Target, a DUF86 domain-containing protein from a Chloroflexota bacterium: MMPKDDTVYLREILDCLALIEEYVAGVSYETFLRERMRRDAVIKQIENVGEAARKLSKDFRKQHFEVPWVQIIAMRHVATHEYSSLDWKVVWDTATLDIAPLKEAIQKILAQG

Starting binder, a 72-residue minibinder: MMEDHAKFVRVLREYLTEAEIGRLHEKMIEFVEAEAAGEPPPPFTEDEIEALEAGPEFNPDIVGRILEALRR

This is the structural model for those sequences.
Amino acid sequence: MMPKDDTVYLREILDCLALIEEYVAGVSYETFLRERMRRDAVIKQIENVGEAARKLSKDFRKQHFEVPWVQIIAMRHVATHEYSSLDWKVVWDTATLDIAPLKEAIQKILAQG
Amino acid sequence: MMEDHAKFVRVLREYLTEAEIGRLHEKMIEFVEAEAAGEPPPPFTEDEIEALEAGPEFNPDIVGRILEALRR
């Protein structure tokens, strides 16, 4: 049984991941590069995912080390610190390749609890 | 990121118990957070060093390199 706070954070992560998927659905990389408001929205949700993952209990993250919590939490810093020199291809690859498998992993954990 | 991480964990399981992997994972988070804050990496505790060194299959050169980097 998971602590109530961890469940809240996991659902926050899922909500943010779903928003990222929505923001890039049917969008080309060229459109992504042209639309600053879309890029800002994706970056904000990437930050939110990392912050929610940081707030998970240490015991929970240790128990579920099959999820790359280090990389997820680190996403906060790439999006924030490097904005003016950001490699938008990395942001795009995160949003289009990494988000769906991560969402599936989190959903699986919640289904087991 | 999930596939690369799964391969990394599979290698670690050859040398570390599940509990040790979990502790290592948390320590890596501490390193990432310290680096982002512009702070020196937190030292490994004596218990953490002993856990890393106790694995008979663990490469001692990797542990030594980590300890050297922490001392600068």

The site centered on a target loop, Phe65 to Pro68, and the helices around it. The binder's first helix lay against the loop, while its second ran past target Val70 and Ile73, with basic residues on either side. All structures and binding effects here were computed, and however plausible, they remain unmeasured predictions. Each candidate was compared with its parent, the best design up to that point.

## Candidate 1: positions 21, 28 and 36

The binder with methionine in place of Ile21, leucine in place of Met28 and glycine in place of Ala36 was predicted to preserve affinity. In the second helix, Met21 still touched target Phe65 and Leu28 still touched target Val70, plausibly because both stayed hydrophobic. Gly36, lacking a side chain, let go of target His77. The parent was kept.

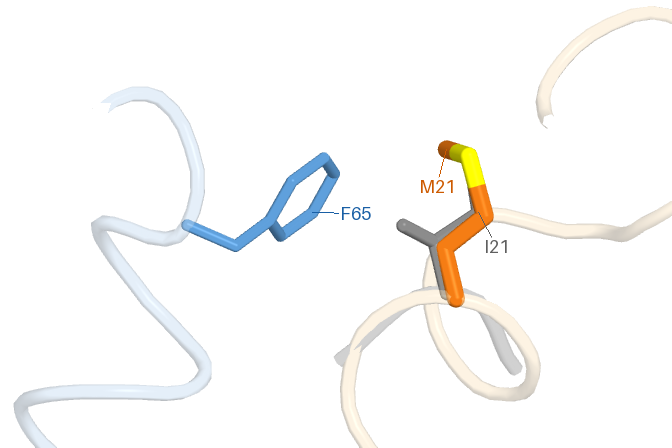
Methionine in place of Ile21 beside target Phe65, with the old side chain gray, the new one orange and the target blue, as in the other close-ups. These views use one predicted model apiece and draw its polar contacts as dashes; the text goes by what most predictions agree on, which may be fewer bonds.

## Candidate 2: position 18

The binder received leucine in place of Glu18, and predicted binding declined. Both side chains rested against target Phe65, while binder His25 moved a hydrogen bond from the backbone of target Val67 to that of Val70. These contacts did not explain the decline, and the change was dropped.

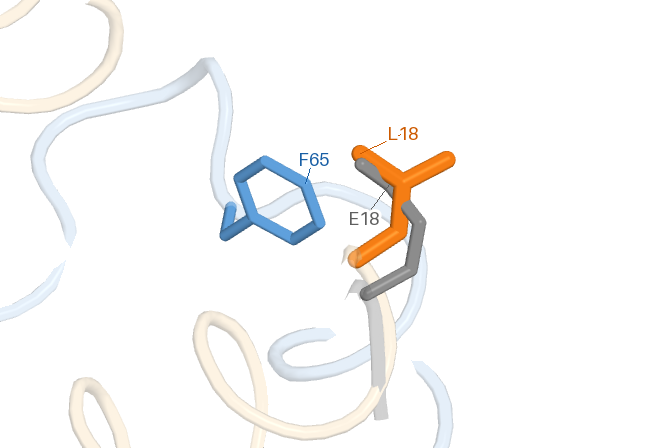
Leucine in place of Glu18, with target Phe65.

## Candidate 3: position 23

Relative to the parent, glutamate in place of Arg23 made the modelled interaction far stronger. The arginine, in the second helix, had only grazed target Lys62, whereas glutamate formed a salt bridge with it. Replacing like charges with opposite ones probably accounted for the gain. Binder Met2 also reached target Leu102, and binder Ile62 met target Val70. This candidate became the parent.

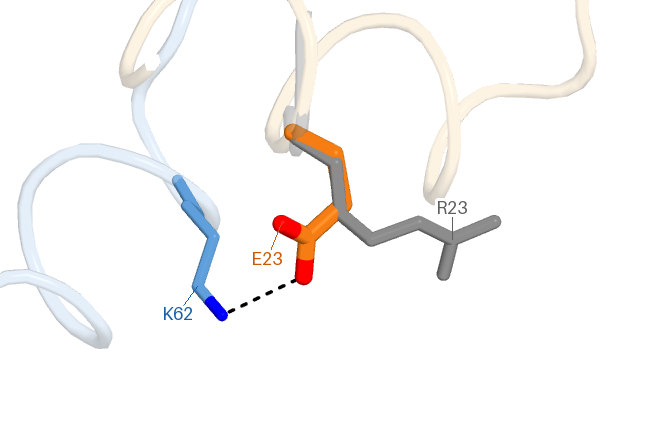
Glutamate in place of Arg23, with target Lys62.

## Candidate 4: position 33

Phenylalanine in place of Glu33 brought a large predicted loss of binding. The glutamate, late in the second helix, had made a salt bridge with target Arg76 and a hydrogen bond to His77. The ring could replace neither and lay against target Arg54 and Ile73 instead, and the binder shifted. This basic patch apparently needed an acidic partner, so Glu33 stayed.

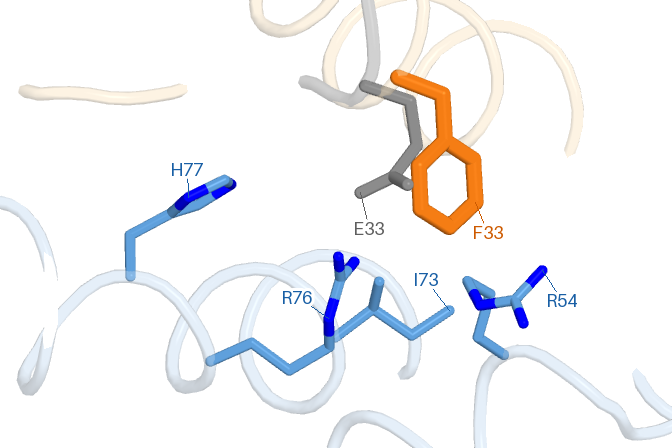
Phenylalanine in place of Glu33, with target Arg54, Ile73, Arg76 and His77.

## Candidate 5: position 2

The binder was given valine in place of Met2, with no net effect on computed binding. From the start of the first helix, methionine had touched target Pro68, Pro101, Leu102 and Ala105. Valine fell short of Ala105 but kept the rest, suggesting that a smaller aliphatic group sufficed. The parent stood.

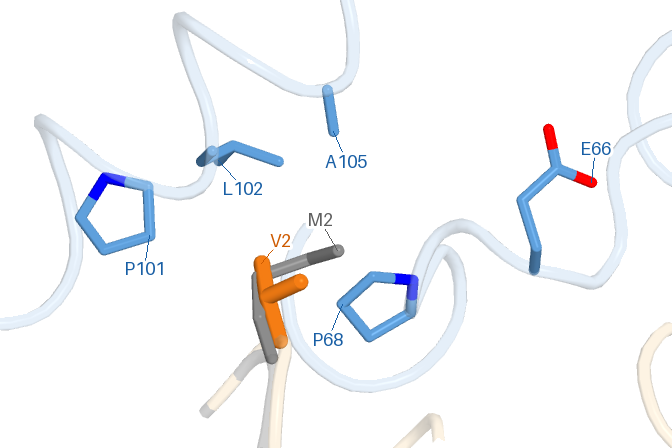
Valine in place of Met2, with target Glu66, Pro68, Pro101, Leu102 and Ala105.

## Candidate 6: position 22

The variant with alanine in place of Gly22 was expected to bind about as well as the parent. The new methyl group on the second helix settled against target Lys62 and Phe65, which glycine had scarcely reached. Binder Glu23 gained a salt bridge with target Lys58, but binder Arg13 left Phe65. The change was not adopted.

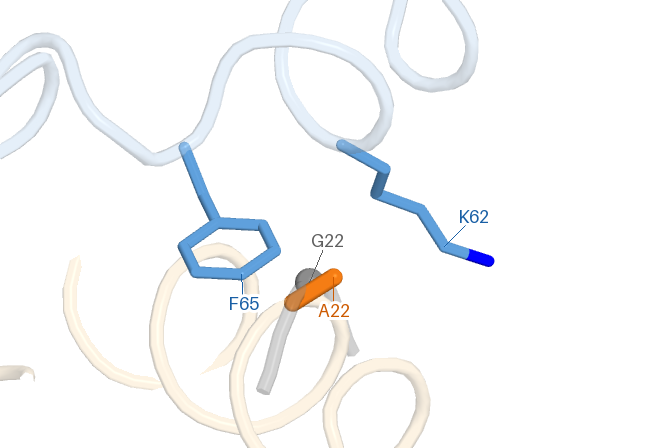
Alanine in place of Gly22, with target Lys62 and Phe65.

## Candidate 7: positions 5, 22 and 36

Isoleucine in place of His5, aspartate in place of Gly22 and glutamate in place of Ala36 were introduced together, and predicted binding declined steeply. The complex could not be modelled reliably. His5 had donated a hydrogen bond to the backbone of target Phe65, which isoleucine's side chain could not do, while both acids added bulk at the interface. No single change could be blamed here, and all were discarded.

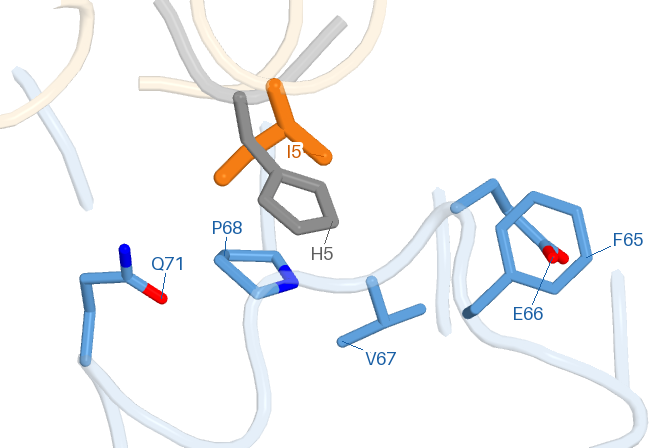
Isoleucine in place of His5, with target Phe65, Glu66, Val67, Pro68 and Gln71.

## Candidate 8: positions 5, 13 and 28

Compared with the parent, phenylalanine in place of His5, tyrosine in place of Arg13 and proline in place of Met28 made the predicted interaction far weaker. The binder's placement was again uncertain. His5 and Arg13 had contacted target Phe65, and Met28 had touched target Val70. Losing histidine's hydrogen bond or disrupting the second helix with proline could each have contributed. The parent was retained.

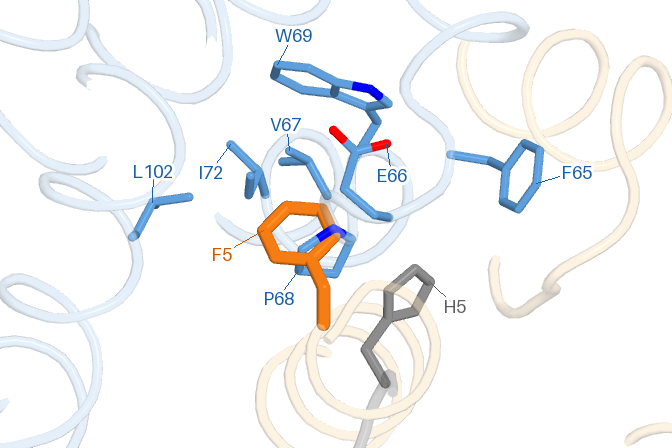
Phenylalanine in place of His5, with the variant laid onto the parent's pose near target Phe65 to Trp69, Ile72 and Leu102.

## Candidate 9: position 5

The outcome of asparagine in place of His5 was no real change in predicted binding. Asparagine kept the hydrogen bond to the backbone of target Phe65, added one to that of Glu66 and still touched Pro68, though no longer Val67. An amide evidently could stand in for the imidazole, but the parent remained.

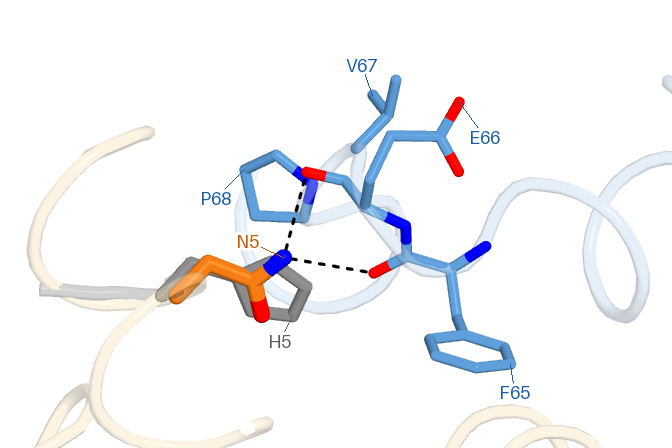
Asparagine in place of His5, with target Phe65, Glu66, Val67 and Pro68.

## Candidate 10: position 5

The binder was changed by isoleucine in place of His5 alone, and modelled binding was severely impaired. Isoleucine made no lasting contact with the target, and binder Met1 lost its packing against target Pro68 and Asp98. Set beside asparagine, this suggested that the loop's backbone needed a hydrogen-bond donor. The rejected change might also have been enough to undo candidate 7.

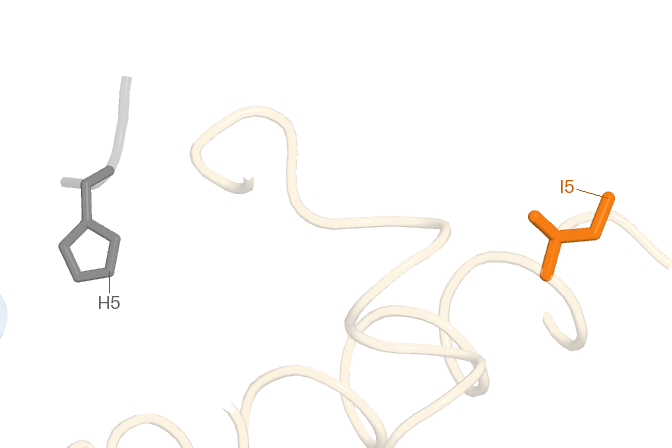
Isoleucine in place of His5, with the parent laid onto the new pose and no target residue near enough to draw.

## Candidate 11: position 33

Aspartate in place of Glu33 was predicted to preserve affinity. The shorter acid kept the salt bridge with target Arg76 and traded the hydrogen bond to His77 for a salt bridge with Arg54. Given the result with phenylalanine, charge seemed to matter more than length. The parent kept its glutamate.

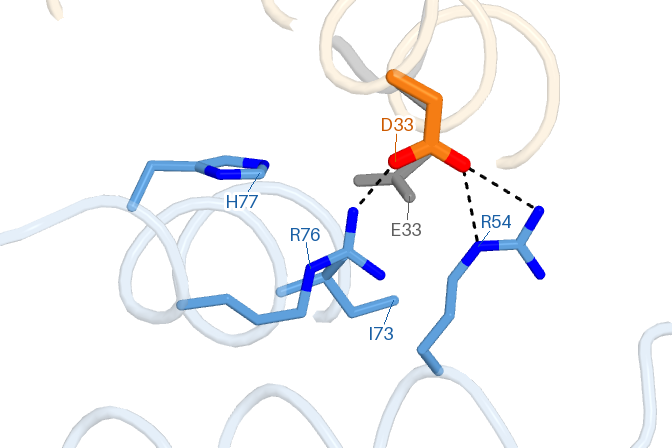
Aspartate in place of Glu33, with target Arg54, Ile73, Arg76 and His77.

## Candidate 12: position 2

The binder received phenylalanine in place of Met2, and computed binding fell. The ring kept methionine's partners and added target Val67, so lost contacts were not the explanation. A rigid aromatic group may have fitted this patch less comfortably than methionine or valine. It was not carried forward.

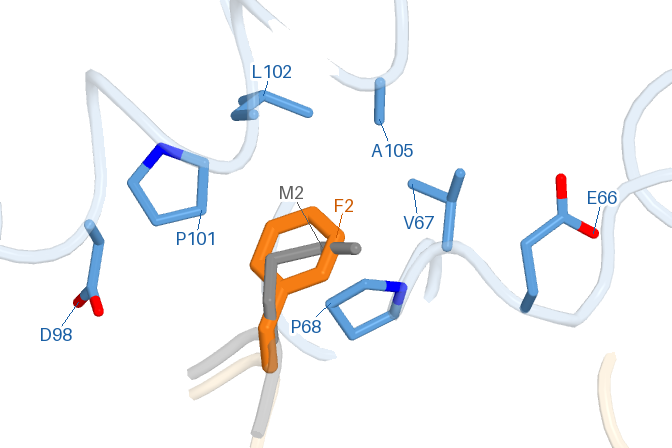
Phenylalanine in place of Met2, with target Glu66, Val67, Pro68, Asp98, Pro101, Leu102 and Ala105.

## Candidate 13: positions 26, 36 and 62

Relative to the parent, glutamine in place of Glu26, valine in place of Ala36 and phenylalanine in place of Ile62 weakened the predicted interaction. Gln26 reduced a salt bridge with target Arg61 to a hydrogen bond. Val36 still touched target His77, while Phe62, in the fourth helix, kept target Gln71 but lost Val70. The missing charge was a plausible cause, though it was not tested alone. None was kept.

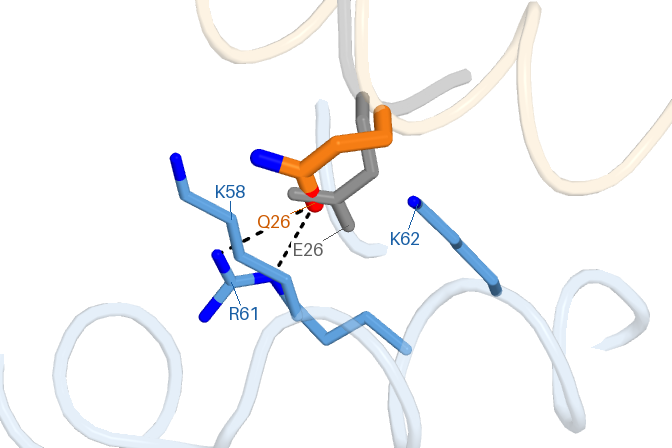
Glutamine in place of Glu26, with target Lys58, Arg61 and Lys62.

## Candidate 14: positions 5, 29 and 56

Asparagine in place of His5, valine in place of Ile29 and histidine in place of Pro56 yielded a predicted gain in binding. Asn5 again hydrogen-bonded to the backbone of target Phe65 and Glu66. Val29 kept target Val70 and Ile73 but gave up Arg61 and Trp69, while binder Val32 newly reached Val70. Position 56, in the third helix, had no stable target contact before or after. Since asparagine alone had been neutral, the gain presumably involved another change or the combination. This candidate became the parent.

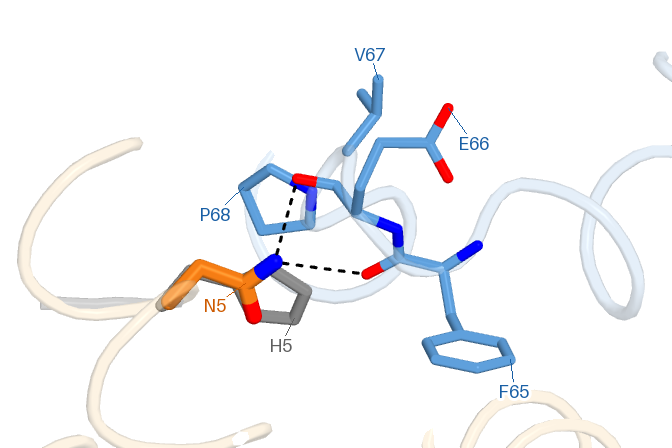
Asparagine in place of His5, with target Phe65, Glu66, Val67 and Pro68.

## Candidate 15: positions 21, 23 and 32

The binder was given leucine in place of Ile21, isoleucine in place of Glu23 and phenylalanine in place of Val32, and a large impairment of predicted binding followed. No dependable pose emerged. Leu21 was a conservative change beside target Phe65, but Ile23 removed the charge that had paired with target Lys62, and Phe32 may have crowded target Val70 and Ala74. Their effects could not be separated, and the parent stood.

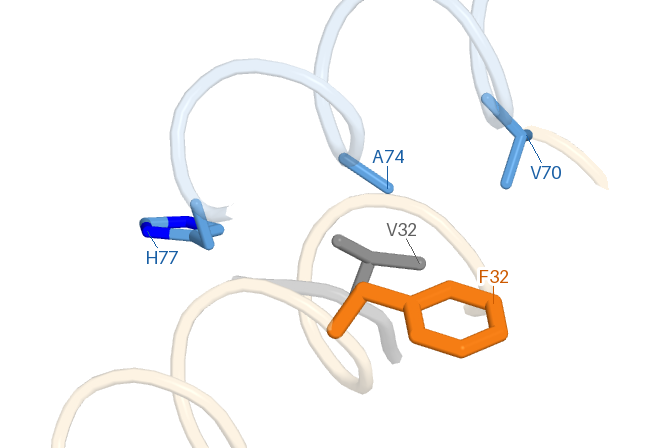
Phenylalanine in place of Val32, with target Val70, Ala74 and His77.

## Candidate 16: position 2

The variant with lysine in place of Met2 was predicted to lower affinity. Lysine did not hold the target patch around Pro101 and Leu102, probably because its charge suited that nonpolar surface poorly. Binder His25 also lost its hydrogen bond to the backbone of target Trp69. Met2 was retained.

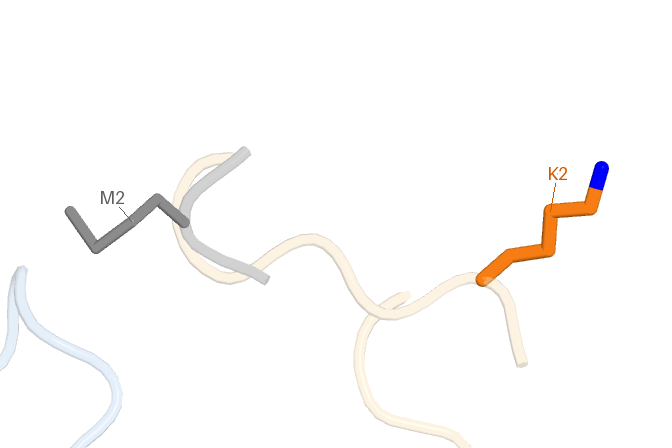
Lysine in place of Met2, with the parent laid onto the new pose and no target residue close enough to show.

## The final design

Candidate 14 was best overall, carrying Asn5, Glu23, Val29 and His56. Its interface was modelled with confidence, and it was predicted to bind far better than the starting binder.

Final sequence: MMEDNAKFVRVLREYLTEAEIGELHEKMVEFVEAEAAGEPPPPFTEDEIEALEAGHEFNPDIVGRILEALRR

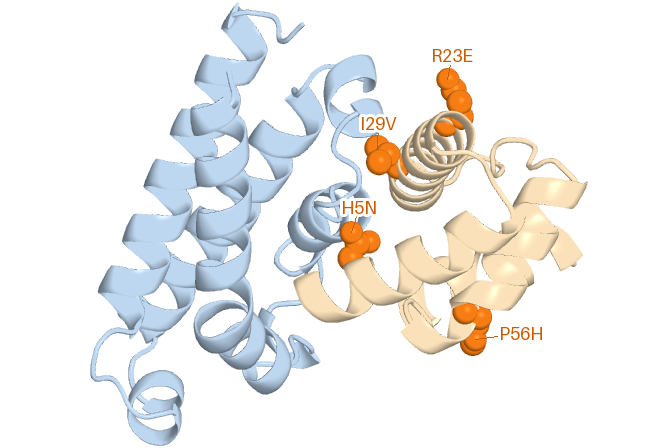
The final complex, with the target pale blue, the binder pale orange and side chains that differ from the start as orange spheres.

The predictions favored acids facing the target's basic residues: binder Glu23 at Lys62, glutamate or aspartate at position 33 near Arg76 and, less certainly, Glu26 at Arg61. They also favored a hydrogen-bond donor, histidine or asparagine, at position 5 against the target loop's backbone, and methionine or valine at position 2. Binder His25, never varied, sat at the center of the interface, with aliphatic side chains at positions 21, 28, 29, 32 and 62 covering target Phe65, Val70, Ile73 and Ala74.

The changes to avoid, by these predictions, were arginine at position 23, isoleucine at 5, phenylalanine at 33, leucine at 18, and phenylalanine or lysine at 2.